An antibody at this site has to satisfy two kinds of chemistry at once. The surface, built mostly from helices, mixes arginines and acidic side chains with aromatic and aliphatic ones. Covering the nonpolar groups is generally favorable, but it can also strip water from neighboring charges, which then need new partners. The target is holo-[acyl-carrier-protein] synthase from Chloroflexota, and the binder is an antibody Fv.

Target sequence: MLRCGIDMIEHERVAAGIERLGERFLNRFFTPGERTDCEDAPHRLAARLAGKEAVAKALGTGIGDVRWVDIEIRVDNPRKRPTLHLHGNAAKLSTEMGLTQWDISLCHTNEYASAMAVAMGSPLQTP

Starting antibody: VH: QVQLVQSGAEVKKPGASVKVSCKAFGYTFDDYFIHWVRQAPGQGLEWVGWINPDNGKSNYAQKFQGRVTMTRDTSISTAYMELSRLRSDDTAVYYCARLDLYDIAFDIWGQGTMVTVSS VL: DIQMTQSPSSVSASVGDRVTIACRASESSYFMLNWYQQRPGKAPQLLIYAASSLHSGVPSRFSGSGSGTDFTLTINSLQPEDFATYYCQQDSFLTVTFGGGTKLEIK

Folding the sequences together gives this model.
Amino acid sequence: MLRCGIDMIEHERVAAGIERLGERFLNRFFTPGERTDCEDAPHRLAARLAGKEAVAKALGTGIGDVRWVDIEIRVDNPRKRPTLHLHGNAAKLSTEMGLTQWDISLCHTNEYASAMAVAMGSPLQTP
Amino acid sequence: QVQLVQSGAEVKKPGASVKVSCKAFGYTFDDYFIHWVRQAPGQGLEWVGWINPDNGKSNYAQKFQGRVTMTRDTSISTAYMELSRLRSDDTAVYYCARLDLYDIAFDIWGQGTMVTVSS
Amino acid sequence: DIQMTQSPSSVSASVGDRVTIACRASESSYFMLNWYQQRPGKAPQLLIYAASSLHSGVPSRFSGSGSGTDFTLTINSLQPEDFATYYCQQDSFLTVTFGGGTKLEIK
């Protein structure tokens, strides 16, 4: 099984969310670790939000049963490479689908952030 | 009780201006954005814009840019929407609505103000 | 601005029926999709927020689902008080857009 997802969002939408909703916006969509990694900068947070949506698309379901904070994207390693960490219902769904390998790539311009997620699993993992 | 109470119906001629008020009761006015939404007779809902009562900043739908001004008076917990250069197709019920910060939805609506623009 | 397409524009149904109303956005709203009920001559009332969460006091026969750009409102076992107009609404964090509305009429 091979799954992928892609998403793009304007930095300005994230900046507006912060201005209108403050901490409620940030805590609804991002983990404390993501906020630390991004220093709450809208362009960096936008990349994480695009990444979360890309993962949700790869899982093939709406985000309804999966919280945004259940899809965590960290950049806290020496190479500044994004790493994906699934929690709660996101992790449960990934396991149920047999998706054992994930990778994610983030990109942004002056105006937009985008992300791509890829997931693989083997139908032969069940003896 | 948490509620929004709007000013009464207005009849205007084309080219005039109208100013609708929206007074908040039962909550901290400065903590919640006020949005304005209109509805022409027999038609759907159309967003006009919002105002942040805390700092007075506003944002308007492109259609109304240049004709609408949203203000507030925090001392009396009241928001205002003024629409200028009125046309007959501005005839509508104008609602104010509070944006709930937790649900990010309009949880409280004013009763509406009918604005009629006719010759 | 995000465009909202709501369908059908009207539907006739009987008490006890199941009705589904669709809403499509031109861009993702990240679950900033809400549903409102409007009875004739009244202000709209919030039914569903965040695509699927019921507002306080809303009967459980109402449910919302969907994600990204495609959303539905479902009413199970229609009651006489459910005959009204329904609107979806999204928030792009910048601007707000409503669907065109769906009038639910008694058959």

Nothing here is measured: the structures and all changes in binding are a model's predictions. Residues are numbered sequentially along each chain, not by an antibody scheme. Each design is built on the running best, initially the starting antibody, and compared with it.

The first design has threonine in place of light-chain Glu27, in CDR-L1. The glutamate forms a salt bridge with target Arg13 but also lies near the negative charge of target Glu10. Predicted binding is essentially unchanged. Threonine only grazes the arginine, so an attraction and a repulsion disappear together and may roughly cancel. The swap is not kept.

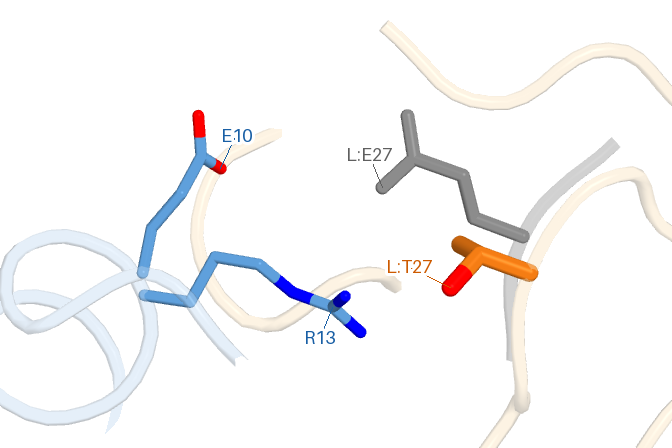
Threonine in place of light-chain Glu27, near target Glu10 and Arg13, with the old side chain gray, the new one orange and target residues blue. These views use one predicted model apiece and draw its polar contacts as dashes; the text counts only contacts that most of the models share.

The next design puts valine in place of both heavy-chain Leu101, in CDR-H3, and light-chain Leu94, in CDR-L3. The former rests against target Arg24, the latter against target Glu12, Arg13 and Ala16. It scores about level with the running best, and both leucines stay. The heavy-chain valine meets target Leu21 instead, while the light-chain valine loses target Ala16. Target Arg13 also slips away from light-chain Glu27 and Phe93. Shorter nonpolar side chains appear to be tolerated at these two positions.

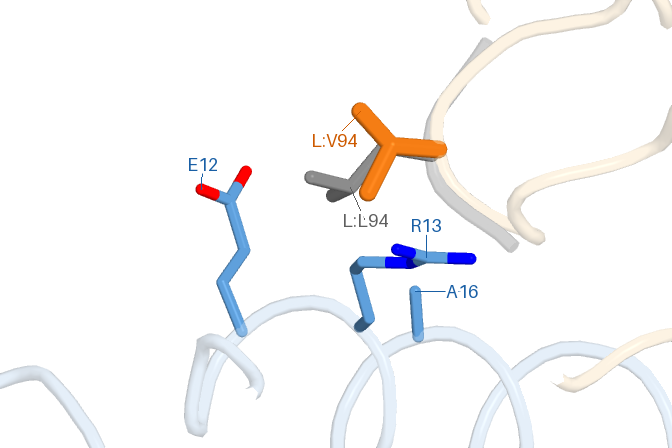
Valine in place of light-chain Leu94, with target Glu12, Arg13 and Ala16.

Now consider valine in place of light-chain Ser92, a CDR-L3 residue joined to target Arg13 by a backbone hydrogen bond. Predicted binding is much weaker, and serine is retained. The model cannot place this antibody on the target with confidence, so there are no new contacts to interpret. One possibility is that a branched side chain crowds the loop or alters its shape.

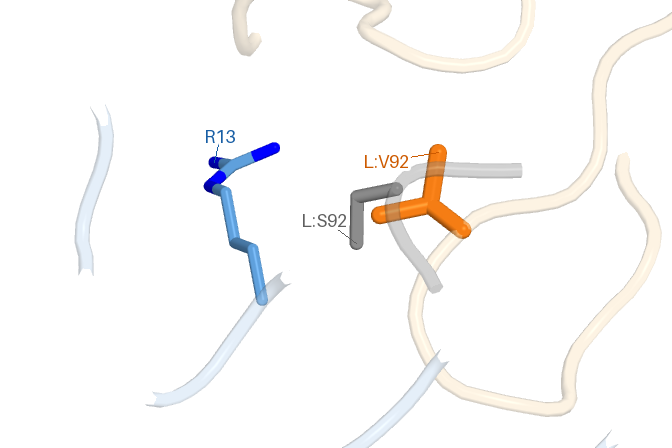
Valine in place of light-chain Ser92, with target Arg13.

In CDR-H3, a design puts aspartate in place of heavy-chain Tyr102, which lies against target Arg24. This swap is predicted to improve binding, and the design becomes the running best. Aspartate keeps that contact and adds a salt bridge to the same arginine, along with a backbone hydrogen bond to target Arg28. Farther away, light-chain Ser67 gains a hydrogen bond to the backbone of target Thr61. The likely explanation is that a carboxylate complements this arginine-rich stretch better than a neutral ring does.

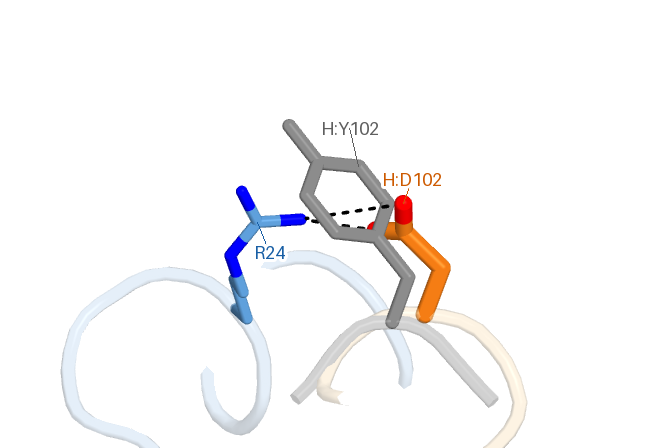
Aspartate in place of heavy-chain Tyr102, with target Arg24.

The following design has tyrosine in place of heavy-chain Asp102 and lysine in place of light-chain Leu94. The aspartate engages target Arg24 and Arg28, and the leucine covers target Glu12, Arg13 and Ala16. Predicted binding is reduced, so neither swap is carried forward. Lysine preserves the leucine's contacts and adds a salt bridge to target Glu10, while tyrosine holds only the backbone bond to target Arg28. Given the previous design, losing the bridge to target Arg24 is the probable cause, although the lysine's own effect is not isolated.

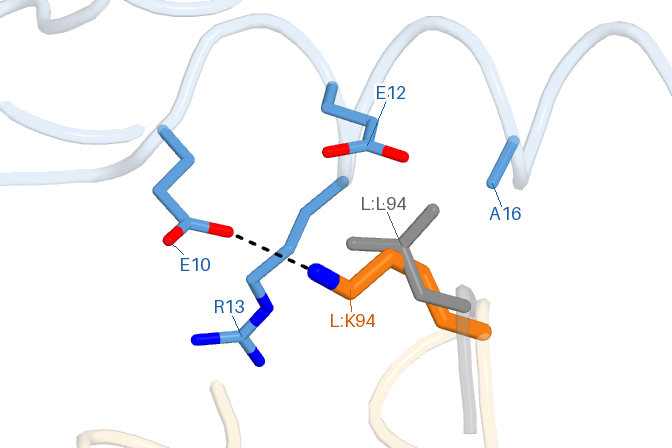
Lysine in place of light-chain Leu94, with target Glu10, Glu12, Arg13 and Ala16.

Two neighbors in CDR-L1 change together next: glycine in place of light-chain Phe31, and leucine in place of light-chain Met32. In the running best, the phenylalanine leans on target Trp68 and the methionine only brushes target Phe29. Predicted binding is much stronger, and both swaps join the running best.

Leucine settles against target Phe29, whereas glycine hardly reaches target Trp68. Beside them, light-chain Tyr30 gains a backbone hydrogen bond to that tryptophan and closer contact with target Asp7, while leaving target Arg13. Light-chain Phe93 now reaches target Ile9. Glycine may let the loop seat its other residues better, and leucine may simply fit better than methionine, but the gain belongs to the pair.

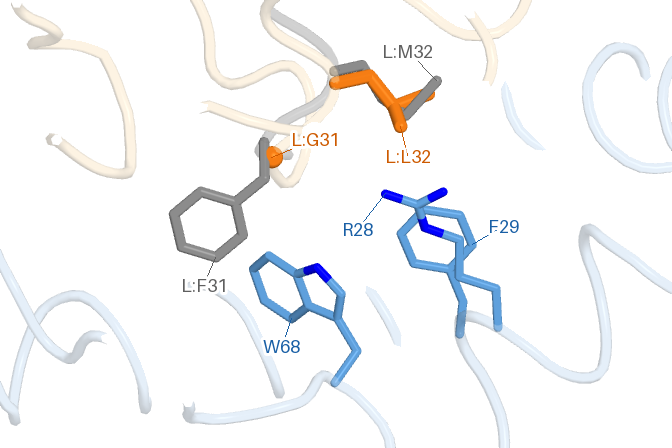
Glycine and leucine in place of light-chain Phe31 and Met32, with target Arg28, Phe29 and Trp68.

Another design puts tryptophan in place of light-chain Ser92, which still has its backbone hydrogen bond to target Arg13. It scores far below the running best and is set aside. The bond survives, and the only contact lost is the packing of light-chain Tyr30 against target Asp7, which hardly explains so large a drop. Since valine and tryptophan are both bulkier and less polar than serine, this position probably needs a small, perhaps polar, side chain.

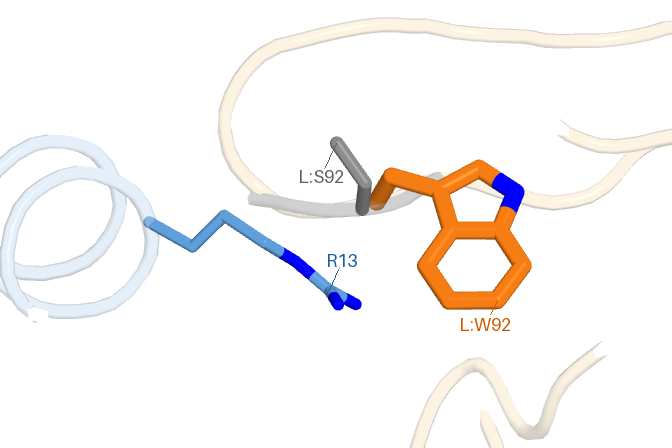
Tryptophan in place of light-chain Ser92, with target Arg13.

Take next arginine in place of light-chain Tyr30, with leucine in place of light-chain Phe93. The tyrosine hydrogen-bonds to target Asp7 and lies among target Ile9, Leu49, Glu53 and Trp68. The phenylalanine, in CDR-L3, touches target Ile9, Arg13, Phe25, Phe29 and Leu49. Together the swaps are predicted to impair binding, and both are dropped.

Arginine forms a salt bridge with target Asp7, but it loses target Leu49 and Glu53 and brings a positive charge close to target Arg13. Leucine picks up target Gly17 but gives up target Ile9, Phe29 and Leu49. Poorer nonpolar packing at either position could be responsible, as could the repulsion.

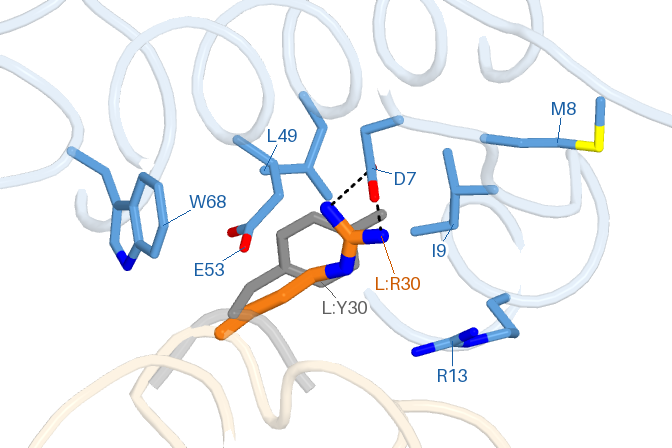
Arginine in place of light-chain Tyr30, with target residues including Asp7, Ile9, Arg13 and Trp68.

A further design uses leucine in place of both heavy-chain Phe33 and light-chain Tyr30. The phenylalanine, in CDR-H1, sits against target Arg20, and the tyrosine has hydrogen bonds to target Asp7 and Trp68 in addition to its packing. Predicted binding is weaker, leaving the running best as it is. The heavy-chain leucine still meets the arginine. The light-chain leucine contacts target Ile9, Phe29, Leu49 and Glu53 but makes neither hydrogen bond. This suggests that nonpolar bulk alone cannot replace the tyrosine, though the heavy-chain swap may contribute.

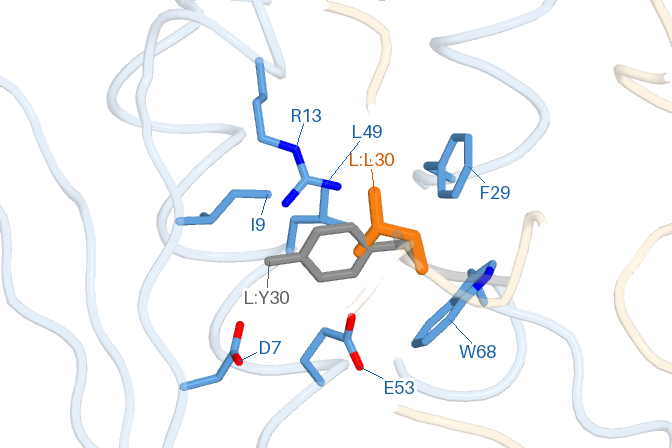
Leucine in place of light-chain Tyr30, with target residues including Asp7, Ile9, Phe29, Leu49 and Trp68.

Next comes isoleucine in place of both heavy-chain Asp103, in CDR-H3, and light-chain Val96, in CDR-L3. The aspartate makes only glancing contact with target Arg28, and the valine has no consistent partner on the target. Predicted binding is improved, making this design the running best. The heavy-chain isoleucine merely skims target Arg28 and the light-chain one target Arg20, so their own contacts do not explain the gain. However, heavy-chain Leu101 now rests on target Leu21, and heavy-chain Asp102 regains close packing with target Arg24. The pair may act indirectly by adjusting how CDR-H3 sits.

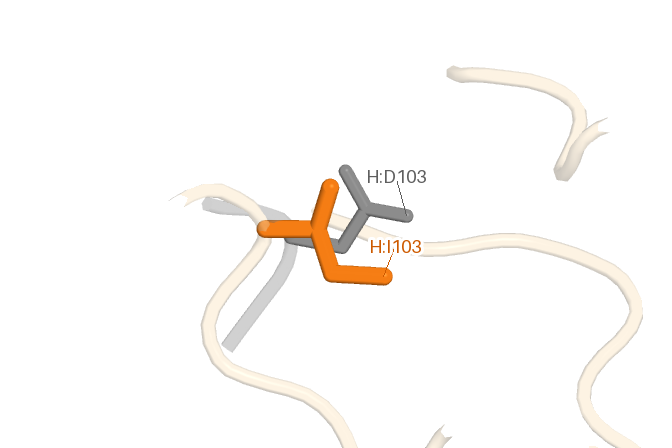
Isoleucine in place of heavy-chain Asp103, with no target residue near enough to be drawn.

On the light chain, a design combines phenylalanine in place of Tyr30 with tyrosine in place of Leu94. The original tyrosine offers its hydroxyl to target Asp7, and the leucine lies along target Glu12, Arg13 and Ala16. This combination scores below the running best and is not adopted. Phenylalanine keeps most of the ring's contacts but loses those with target Asp7. The new tyrosine retains the leucine's contacts and adds a hydrogen bond to target Glu12. The missing hydroxyl at light-chain position 30 is thus the likelier cause, though the swaps are not separated.

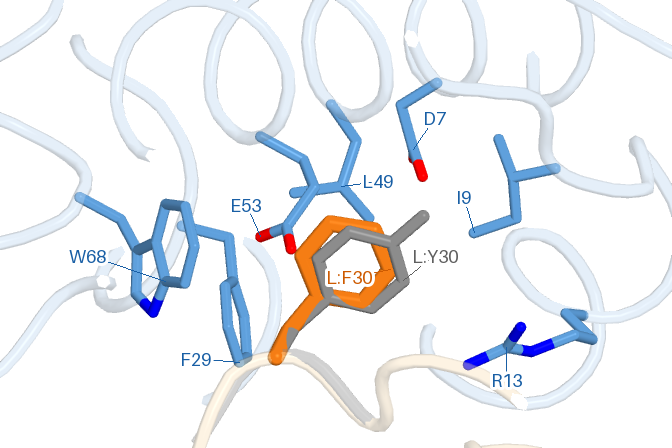
Phenylalanine in place of light-chain Tyr30, with target residues including Asp7, Ile9, Leu49, Glu53 and Trp68.

Now glutamate stands in place of light-chain Phe93, whose ring is surrounded by target Ile9, Arg13, Gly17, Phe25, Phe29 and Leu49. Predicted binding is sharply reduced, and phenylalanine stays. Glutamate finds a salt bridge with target Arg20 and touches target Ala16, Gly17 and Phe25, but it abandons much of the pocket. Several CDR-H3 contacts also disappear. The new ion pair apparently cannot repay the lost packing and the cost of bringing a charge into nonpolar surroundings.

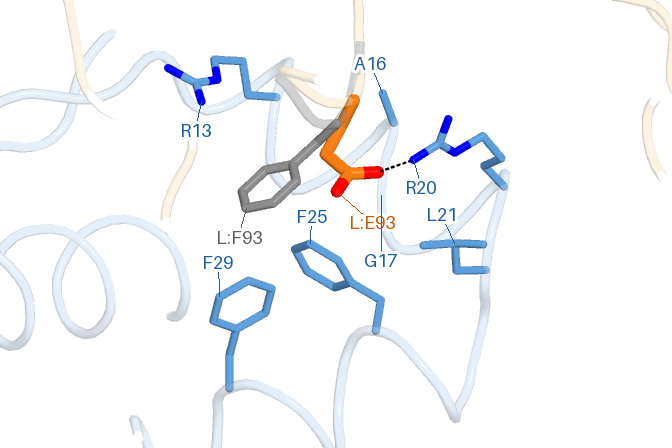
Glutamate in place of light-chain Phe93, with target residues including Ala16, Gly17, Arg20, Phe25 and Phe29.

Another pairing has phenylalanine in place of light-chain Ala50, in CDR-L2, and isoleucine in place of light-chain Phe93. The alanine scarcely reaches target Arg28, while the original phenylalanine fills the pocket just described. The swaps are predicted to impair binding severely, and neither is kept. The new ring lies against target Arg28, which loses its contact with heavy-chain Ile104. In the pocket, isoleucine retains packing only with target Arg13 and Phe25. An underfilled pocket would fit the leucine and glutamate results, although crowding near CDR-H3 may add to the loss.

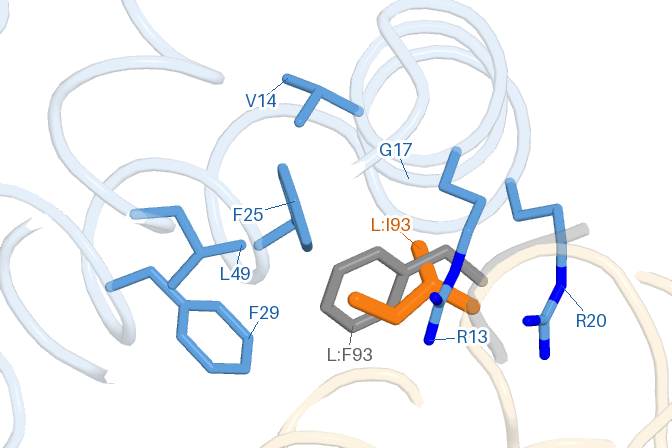
Isoleucine in place of light-chain Phe93, with target residues including Arg13, Gly17, Phe25, Phe29 and Leu49.

Consider also aspartate in place of heavy-chain Phe33, with arginine in place of light-chain Leu94. The phenylalanine contacts target Arg20, and the leucine contacts target Glu12, Arg13 and Ala16. Predicted binding is about the same, so the running best stands. Aspartate has only marginal contact with target Arg20, the new arginine keeps just target Ala16, and neither forms a salt bridge. Heavy-chain Ile104 also loses target Arg28. Unless opposing effects cancel, the lost contacts probably contribute little.

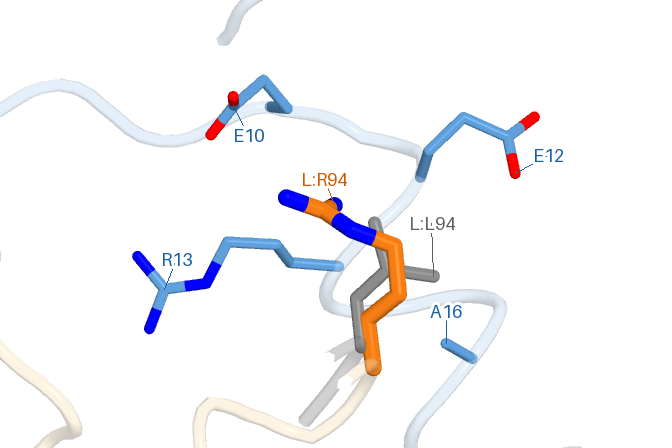
Arginine in place of light-chain Leu94, with target Glu10, Glu12, Arg13 and Ala16.

The best design overall carries heavy-chain Asp102 and Ile103 with light-chain Gly31, Leu32 and Ile96. Its predicted binding is much stronger than that of the starting antibody, and its interface is modelled with confidence.

Its sequence: VH: QVQLVQSGAEVKKPGASVKVSCKAFGYTFDDYFIHWVRQAPGQGLEWVGWINPDNGKSNYAQKFQGRVTMTRDTSISTAYMELSRLRSDDTAVYYCARLDLDIIAFDIWGQGTMVTVSS VL: DIQMTQSPSSVSASVGDRVTIACRASESSYGLLNWYQQRPGKAPQLLIYAASSLHSGVPSRFSGSGSGTDFTLTINSLQPEDFATYYCQQDSFLTITFGGGTKLEIK

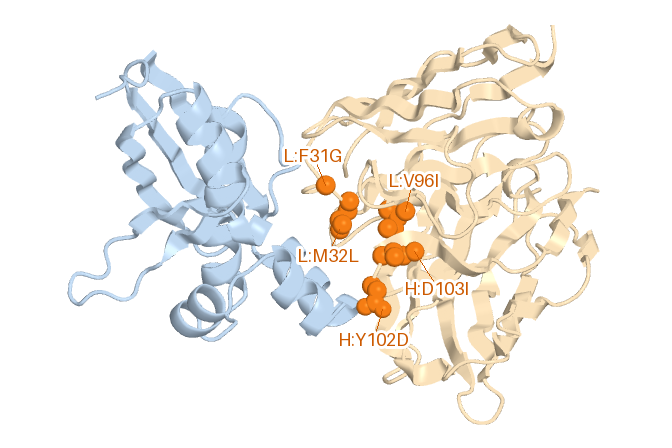
The whole final complex, with the target pale blue, the antibody pale orange and side chains that differ from the start shown as orange spheres.

The predictions favor an interface built around two light-chain aromatics. Phe93 fills the nonpolar pocket lined by target Ile9, Phe25, Phe29 and Leu49, while light-chain Tyr30 combines ring packing with a hydrogen bond to target Asp7, though the case for tyrosine rests on paired swaps. Next to it, the favored light-chain pair is glycine at 31 and leucine at 32, the latter against target Phe29. On the heavy chain, position 102 does better with aspartate facing target Arg24, and isoleucine at 103 is favored together with isoleucine at light-chain 96.

Light-chain positions 27 and 94 and heavy-chain positions 33 and 101 appear more forgiving. The predictions argue against enlarging light-chain Ser92, trading either light-chain aromatic for an aliphatic or charged side chain, and giving up a well-filled pocket to gain a salt bridge.